The starting design was an antibody Fv that sat against a helix and the neighbouring strands of an antibiotic biosynthesis monooxygenase from Burkholderiales.

Target sequence: MPNASASDPAAPVFRVDKFVVPAEALPEVIAQIKRVHTILEKVPGCLRRRVLSQTGGAGEFNVINYIEWASADAIAAAVQLVQQQFEHEGFDPAAFMKQLGVRADMGFYSEV

Starting design: VH: EVQLVESGGGLVQPGGSLRLSCAASGFLVILNQMHWVRQAPGKGLEWVGWIDVYQFSKDYADSVKGRFTISADTSKNTAYLQMNSLRAEDTAVYYCARLLGALNYWGQGTLVTVSS VL: DIQMTQSPSSLSASVGDRVTITCRASQDIDNKLAWYQQKPGKAPKLLIYSASSLQSGVPSRFSGSGSGTDFTLTISSLQPEDFATYYCQQGYSSTYTFGQGTKVEIK

Predicted structure:
Amino acid sequence: MPNASASDPAAPVFRVDKFVVPAEALPEVIAQIKRVHTILEKVPGCLRRRVLSQTGGAGEFNVINYIEWASADAIAAAVQLVQQQFEHEGFDPAAFMKQLGVRADMGFYSEV
Amino acid sequence: EVQLVESGGGLVQPGGSLRLSCAASGFLVILNQMHWVRQAPGKGLEWVGWIDVYQFSKDYADSVKGRFTISADTSKNTAYLQMNSLRAEDTAVYYCARLLGALNYWGQGTLVTVSS
Amino acid sequence: DIQMTQSPSSLSASVGDRVTITCRASQDIDNKLAWYQQKPGKAPKLLIYSASSLQSGVPSRFSGSGSGTDFTLTISSLQPEDFATYYCQQGYSSTYTFGQGTKVEIK
């Protein structure tokens, strides 16, 4: 069975966050994800960032945050930067999602 | 290859404090939700709480809320359980665990005894 | 919190017997149910995840079934090494809970 978490620090790691976002909250949720992407753009080893909107299919998730990392080692610096920015702004991601009625399925993946 | 090693257990007086450590190898704490589970002598398993560093989130069992704090040091690949205002009923073997479907791993546990 | 109730709390059985343990959730937990085996002095060992998925390295005599609120662990032919305590655990809510355990004793 493949390792769902990247345990090899040299292997690429993929973060996929899938959201169910109420229609009225879409602009605010997408804007918040893009603000985080702006921070990550400066992190060495953050190779690709995408915000995806559902355009078809029967799946329940209408927004995806996709991040591609060169390795697991790159993630620690990024988490520290995002955490510092959230603390500076007084931003609480869990409260934000709860207040807007967002459900999430979040995880790390490795290519097989 | 995956290994979780708890440490820091011992004897402590009621009302006291103790910090447990969970050193992980074979996977990264920053990529995983880390759990603490305890088992009082002769009793069943009781979930204590979890931390998800990447999501900046934690949750706790009602029995420990306000007294216990889970944290992590990603540079040391280690999770912690800070236990304050300890009571006799907190006496247990404390396990750290990774509980993600098939990716399920437990440490050997560390004994905490709360007694006068 | 979601309450998990196991039945029976203990049982005695002979090698070769079919053993059935049930777990009932206080609310619908979909298939977010795991089964663990624990031997004295050891950490729990995962047997079944997602209600019915057999963990790698676990003998095929173990199986899990159910969804929603009612779940069953079955040992089709009890072996001497299966003497242990068994726990169910829900991972549906953010606050995880375990059943109280079922002790399986060999006659």
């Amino acid at each position: 069975m493949p390792n769902a978490s990247a345990s090899d620090p040299a292997a690429p790691v993929f973060r996929v966050d899938k959201f169910v976002v109420p229609a009225e909250a879409l602009p605010e949720v997408i804007a918040q994800i893009k603000r985080v992407h702006t921070i990550l753009e400066k992190v060495p080893g953050c190779l690709r960032r995408r915000v995806l909107s559902q355009t078809g299919g029967a799946g329940e998730f209408n927004v995806i945050n996709y991040i591609e990392w060169a390795s697991a080692d790159a993630i620690a610096a990024a988490v520290q930067l995002v955490q510092q920015q959230f603390e500076h702004e007084g931003f609480d991601p869990a409260a934000f999602m709860k207040q807007l009625g967002v459900r999430a399925d979040m995880g790390f993946y490795s290519e097989v | 290859e995956v290994q979780l090693v708890e440490s820091g257990g011992g004897l402590v007086q009621p009302g006291g404090s103790l910090r447990l450590s969970c050193a992980a190898s074979g996977f990264l704490v920053i990529l995983n939700q880390m759990h603490w589970v305890r088992q009082a002598p002769g009793k069943g398993l009781e979930w204590v709480g979890w931390i998800d560093v990447y999501q900046f989130s934690k949750d706790y069992a009602d029995s420990v809320k306000g007294r216990f704090t889970i944290s992590a040091d990603t540079s040391k690949n280690t999770a912690y359980l800070q236990m304050n205002s300890l009571r006799a009923e907190d006496t247990a073997v404390y396990y750290c665990a990774r509980l993600l479907g098939a990716l399920n791993y437990w440490g050997q546990g560390t004994l905490v005894t709360v007694s006068s | 919190d979601i309450q998990m109730t196991q039945s029976p709390s203990s049982l005695s059985a002979s090698v070769g017997d079919r053993v059935t343990i049930t777990c009932r959730a206080s609310q619908d937990i979909d298939n977010k149910l795991a089964w663990y085996q624990q031997k004295p002095g050891k950490a729990p060992k995962l047997l079944i995840y997602s209600a019915s998925s057999l963990q790698s390295g676990v003998p095929s005599r173990f199986s899990g079934s159910g969804s929603g609120t009612d779940f069953t662990l079955t040992i089709s032919s009890l072996q001497p090494e299966d003497f242990a305590t068994y726990y169910c655990q829900q991972g549906y809510s953010s606050t995880y809970t375990f059943g109280q355990g079922t002790k399986v004793e060999i006659k």

Binder residues carry the prefix H: or L: for the heavy or light chain, each numbered sequentially, and unprefixed residues belong to the target. Nothing was measured in a laboratory; every structure and outcome came from computation.

The heavy chain held the interface. In CDR-H1, H:Ile30 lay against helical Ile75, Ala76 and Val79, and H:Leu31 met Phe108 on a strand. In CDR-H2, H:Tyr54 reached Arg15, Ile75 and Phe108, H:Gln55 rested on Met106, and H:Phe56 covered Val79, Val82, Gln83 and Phe86. From CDR-H3, H:Arg98 hydrogen-bonded to Ser5 and H:Leu103 touched Ala4.

Changing H:Tyr54 to Met was predicted to compromise binding severely. The ring had bridged helix and strands, and without it no reliable pose emerged. A flexible thioether presumably could not replace a flat aromatic surface against Arg15 and Phe108.

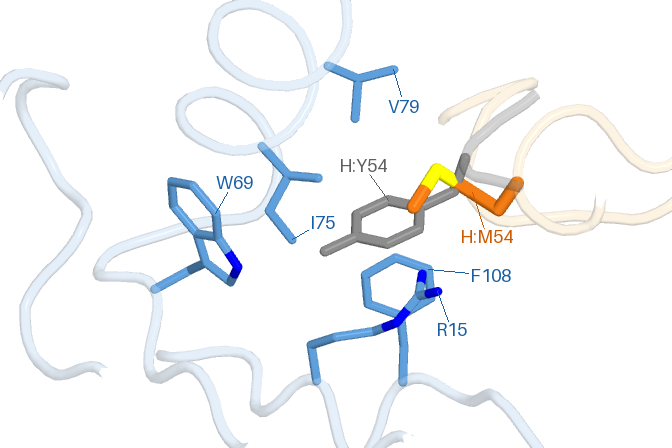
H:Tyr54 to Met near Arg15, Ile75 and Phe108, with the old side chain gray, the new one orange and target residues blue. The close-ups each come from a single predicted structure, whose polar contacts are dashed; the discussion ignores those that don't recur across predictions.

The H:Leu103 to Ser variant roughly matched the incumbent, still the starting design, in predicted binding. The small polar side chain gave up Ala4 and found no lasting partner, suggesting that this contact near the target's N-terminus contributed little.

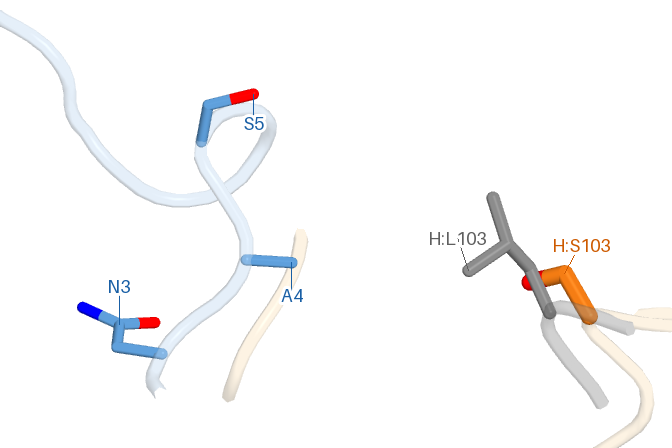
H:Leu103 to Ser beside Asn3, Ala4 and Ser5.

With H:Phe27 to Leu and H:Leu31 to Ser, predicted affinity fell sharply, and the binder could not be placed with confidence. H:Phe27 had only grazed Ser7, whereas H:Leu31 had leaned on Phe108. Losing that nonpolar contact was a plausible cause, although the phenylalanine might also have supported the loop.

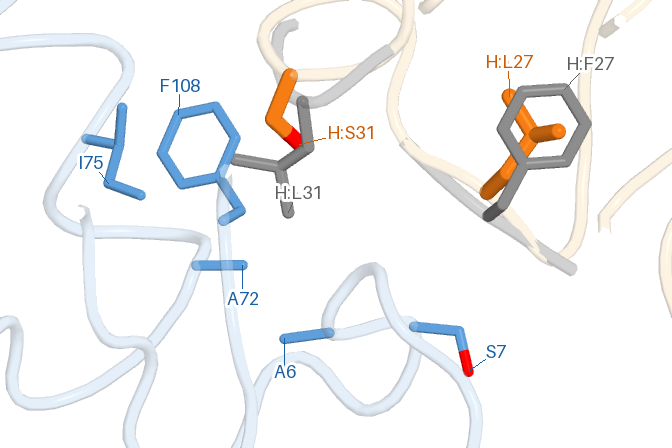
H:Phe27 to Leu and H:Leu31 to Ser, overlaid on the earlier pose near Ser7, Ala72 and Phe108.

When H:Leu28 was changed to Ile, binding was predicted to be far weaker. No dependable pose remained, which the leucine's faint contact with Ala72 did not explain. Branching next to the backbone may have disturbed CDR-H1.

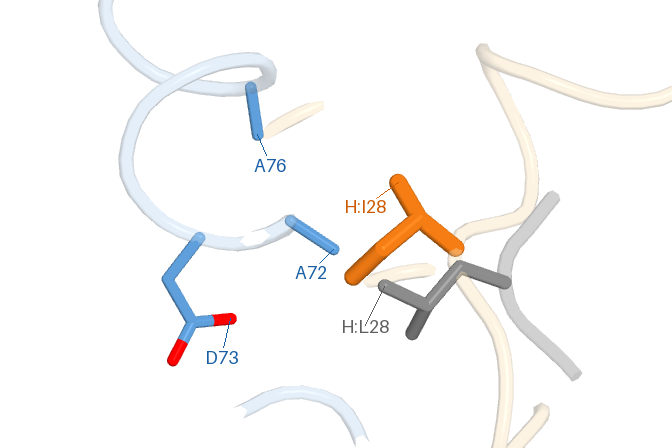
H:Leu28 to Ile near Ala72, Asp73 and Ala76.

The variant combining H:Asn32 to Tyr with H:Tyr54 to Lys fell far short of the incumbent in modelled binding and had no convincing pose. H:Asn32 had merely brushed Ser5. The lysine removed the bridging ring and brought a positive charge toward Arg15, a likely penalty, though the changes were not separated.

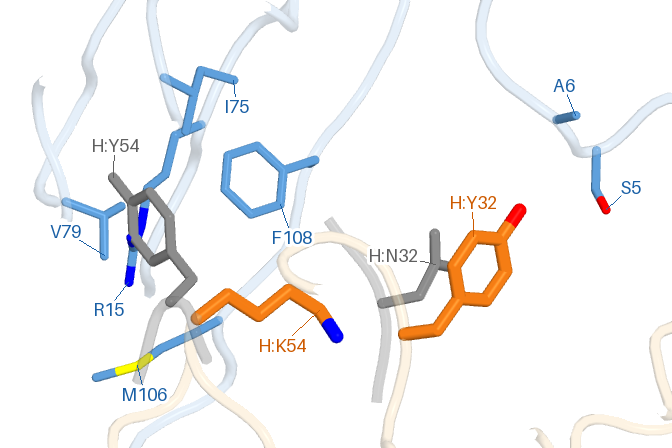
H:Asn32 to Tyr and H:Tyr54 to Lys with Ser5, Arg15, Ile75 and Phe108.

For H:Leu28 to Gly, predicted affinity stayed about level. The light touch on Ala72 disappeared, while H:Leu31 gained contacts with Ala72 and Val13. The leucine at H:28 thus seemed dispensable, even though isoleucine had been poorly tolerated.

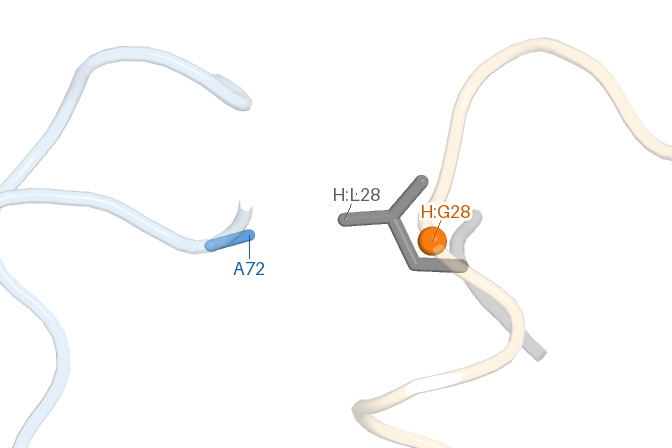
H:Leu28 to Gly beside Ala72.

Changing H:Leu28 to Lys together with H:Leu99 to Ala was predicted to improve binding, and this variant became the incumbent. The lysine skimmed Ala72 and also Asp73, whose negative charge suited it. Neither residue at H:99 held a contact with the target, but an indirect effect through CDR-H3 remained possible.

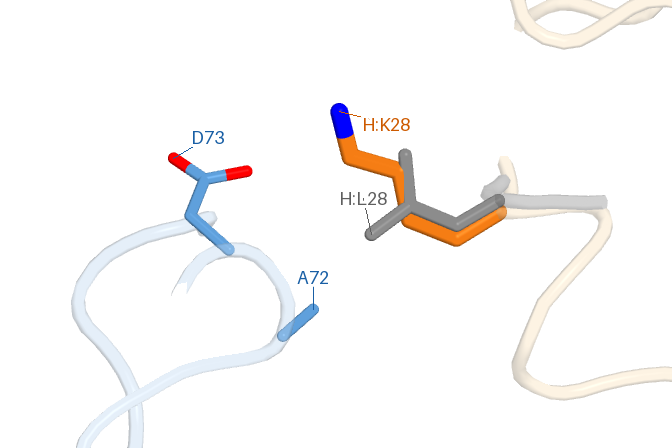
H:Leu28 to Lys beside Ala72 and Asp73.

The variant with H:Phe56 to Leu and L:Gly91 to Ser paralleled the incumbent in predicted binding and was not retained. Leucine kept Val79, Gln83 and Phe86 but lost Val82, while H:Ile30 and H:Tyr54 slipped off Val79. L:91 had no stable contact in either form. This stretch of helix apparently accepted an aliphatic partner in place of a ring.

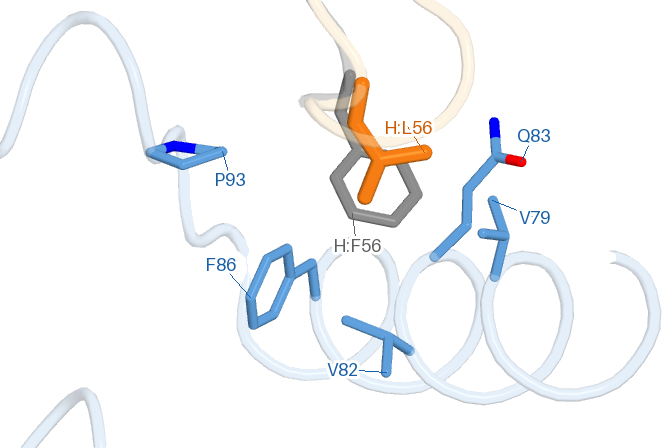
H:Phe56 to Leu against Val79, Val82, Gln83 and Phe86.

With H:Gln55 to Lys, computed affinity went down. Both side chains rested on Met106, so lost contact was not the explanation. A positive charge near Arg15 may have been less welcome than a neutral amide.

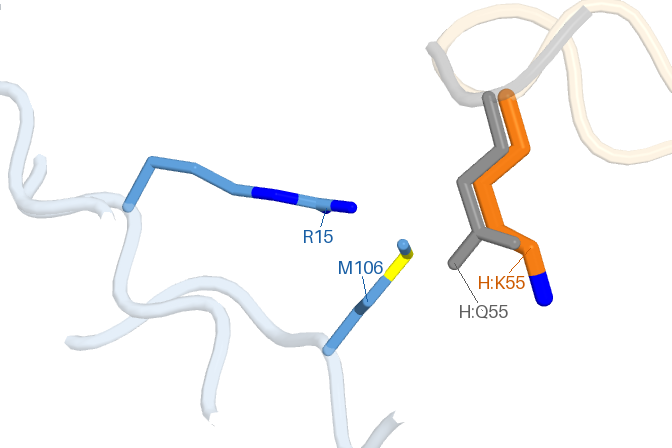
H:Gln55 to Lys near Arg15 and Met106.

When H:Lys28 was returned to Leu and H:Tyr54 changed to Leu, modelled binding suffered greatly. The lysine had been grazing Ala72 and Asp73, and the tyrosine had nestled among Arg15, Trp69, Ile75, Val79 and Phe108. The variant lacked a credible pose. Since the starting design had accommodated H:Leu28, suspicion fell mainly on the missing ring.

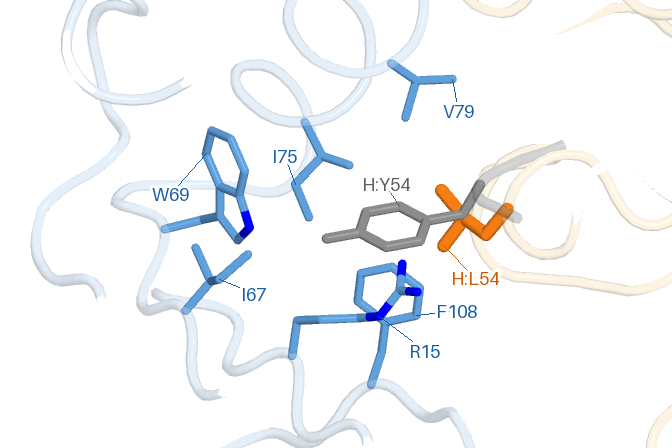
H:Tyr54 to Leu among Arg15, Trp69, Ile75, Val79 and Phe108.

The H:Asn32 to Phe variant outperformed the incumbent in predicted binding and replaced it. Neither side chain made a persistent contact with the target, so the contacts left the gain unexplained. The ring may have steadied the binder's own loops.

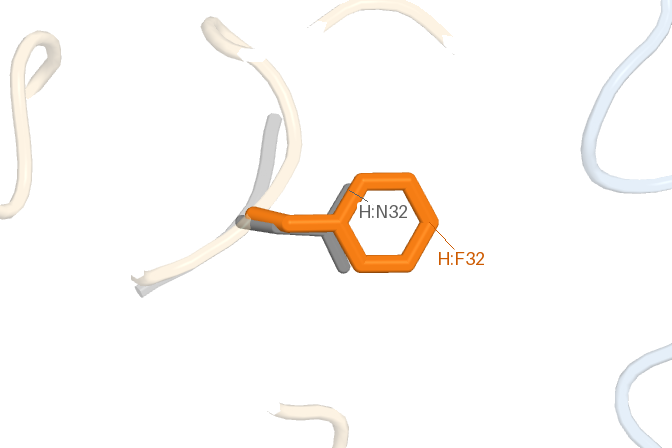
H:Asn32 to Phe, with no target residue close enough to be drawn.

For H:Tyr54 to His with H:Gln55 to Lys, predicted affinity dropped steeply. The pose shifted, and histidine hydrogen-bonded to Arg15 and kept Phe108 but lost Ile75 and Val79. The lysine, already unfavourable alone, stayed on Met106. The smaller, more polar ring seemed unable to span the gap from strands to helix.

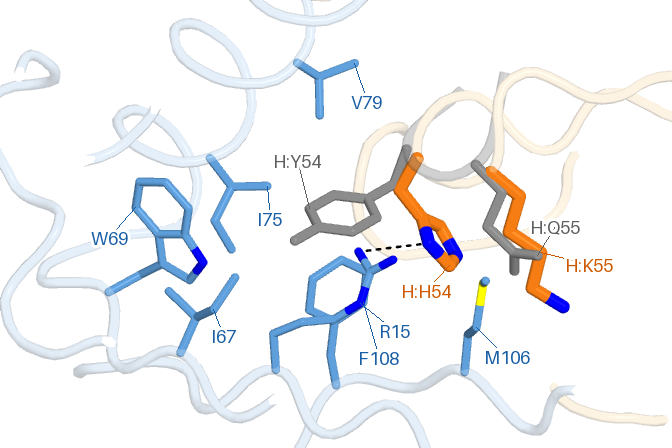
H:Tyr54 to His and H:Gln55 to Lys with Arg15, Ile75, Val79, Met106 and Phe108.

Changing H:Phe56 to Ile along with H:Gly101 to Arg was predicted to strengthen binding, and both were carried forward. Isoleucine held Val82, Gln83 and Phe86, while H:Tyr54 gained a hydrogen bond to Trp69. Val79 lost contact with H:30, H:54 and H:56. Like the glycine, the arginine had no regular target partner. A better-seated tyrosine might explain the gain, but neither change could be credited alone.

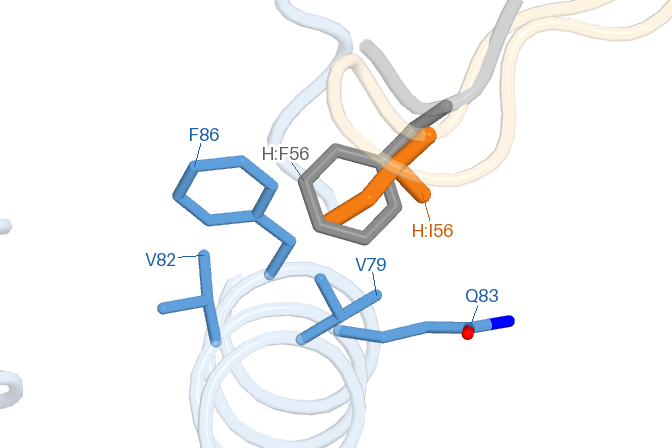
H:Phe56 to Ile against Val79, Val82, Gln83 and Phe86.

The H:Ile30 to Arg variant trailed the incumbent badly in modelled binding. Isoleucine had fitted against Ile75 and Ala76, whereas arginine yielded no trustworthy pose. A long, charged side chain was probably ill suited to this nonpolar face of the helix.

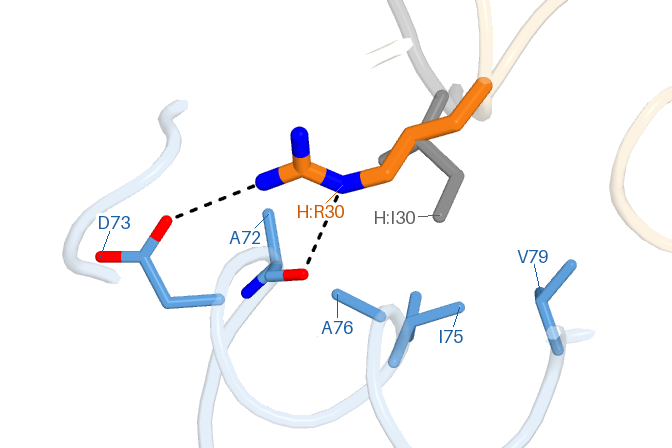
H:Ile30 to Arg near Ile75, Ala76 and Val79.

With H:Lys28 to Leu and H:Asn104 to Asp, predicted affinity hardly moved, and the incumbent stayed. By then the lysine lay on Ala72 and formed a salt bridge with Asp73. Leucine only brushed Ala72, H:Leu31 lost that residue, and H:104 had no firm contact before or after. The salt bridge therefore seemed to add little, unless the aspartate offset its loss.

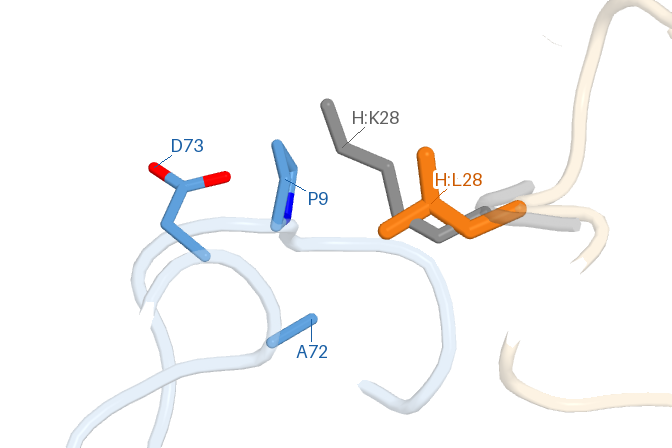
H:Lys28 to Leu near Pro9, Ala72 and Asp73.

When H:Leu31 was changed to Met and H:Tyr54 to Trp, binding was predicted to be much poorer. Methionine kept Phe108 and traded Ala72 for Val13. Tryptophan added Ile67 and Val79 to the tyrosine's partners but lost the hydrogen bond to Trp69. H:Ile30 regained Val79, and H:Lys28 left Ala72. Broader contact apparently did not mean a better fit, though either change could have been responsible.

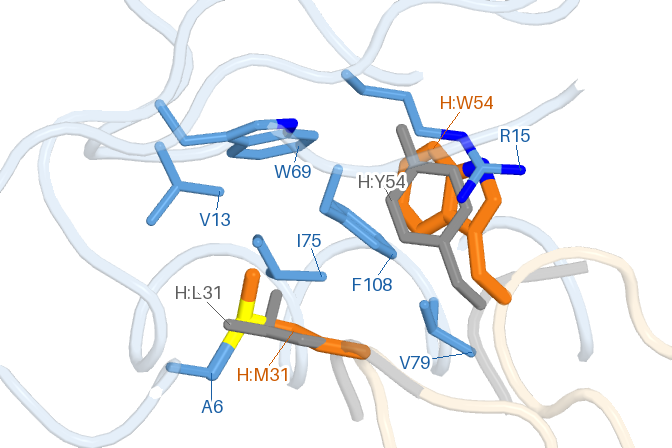
H:Leu31 to Met and H:Tyr54 to Trp with Val13, Arg15, Trp69, Ile75 and Phe108.

The best design overall carried H:Lys28, H:Phe32, H:Ile56, H:Ala99 and H:Arg101. It was predicted to bind far better than the starting design, with a confidently modelled interface.

Final design: VH: EVQLVESGGGLVQPGGSLRLSCAASGFKVILFQMHWVRQAPGKGLEWVGWIDVYQISKDYADSVKGRFTISADTSKNTAYLQMNSLRAEDTAVYYCARALRALNYWGQGTLVTVSS VL: DIQMTQSPSSLSASVGDRVTITCRASQDIDNKLAWYQQKPGKAPKLLIYSASSLQSGVPSRFSGSGSGTDFTLTISSLQPEDFATYYCQQGYSSTYTFGQGTKVEIK

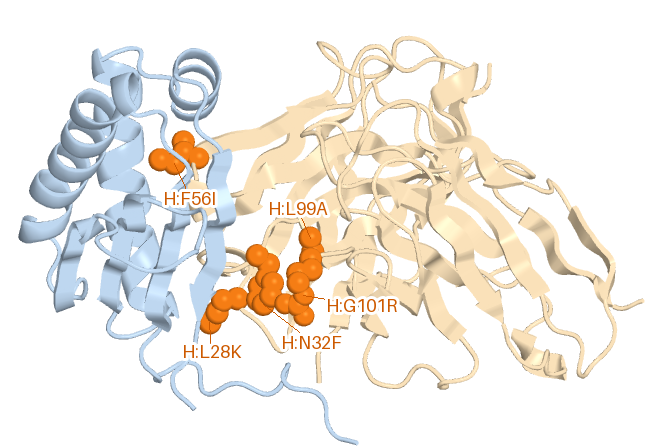
The final complex, with the target pale blue, the binder pale orange and side chains that differ from the start as orange spheres.

For this target, the predictions favoured tyrosine at H:54, whose ring fitted among Arg15, Trp69, Ile75 and Phe108 and which could hydrogen-bond to Trp69. Every variant replacing it fared far worse, although only methionine was tried alone. Around it they favoured nonpolar side chains: isoleucine at H:30 against Ile75 and Ala76, leucine at H:31 against Ala72 and Phe108, and isoleucine or a similar hydrophobe at H:56 against Val82, Gln83 and Phe86. Neutral glutamine suited H:55 beside Met106, while lysine at H:28 complemented Asp73 without appearing essential. Away from the contacts, phenylalanine was preferred to asparagine at H:32. The predictions argued against isoleucine at H:28 and against positive charge on the nonpolar helix face or near Arg15.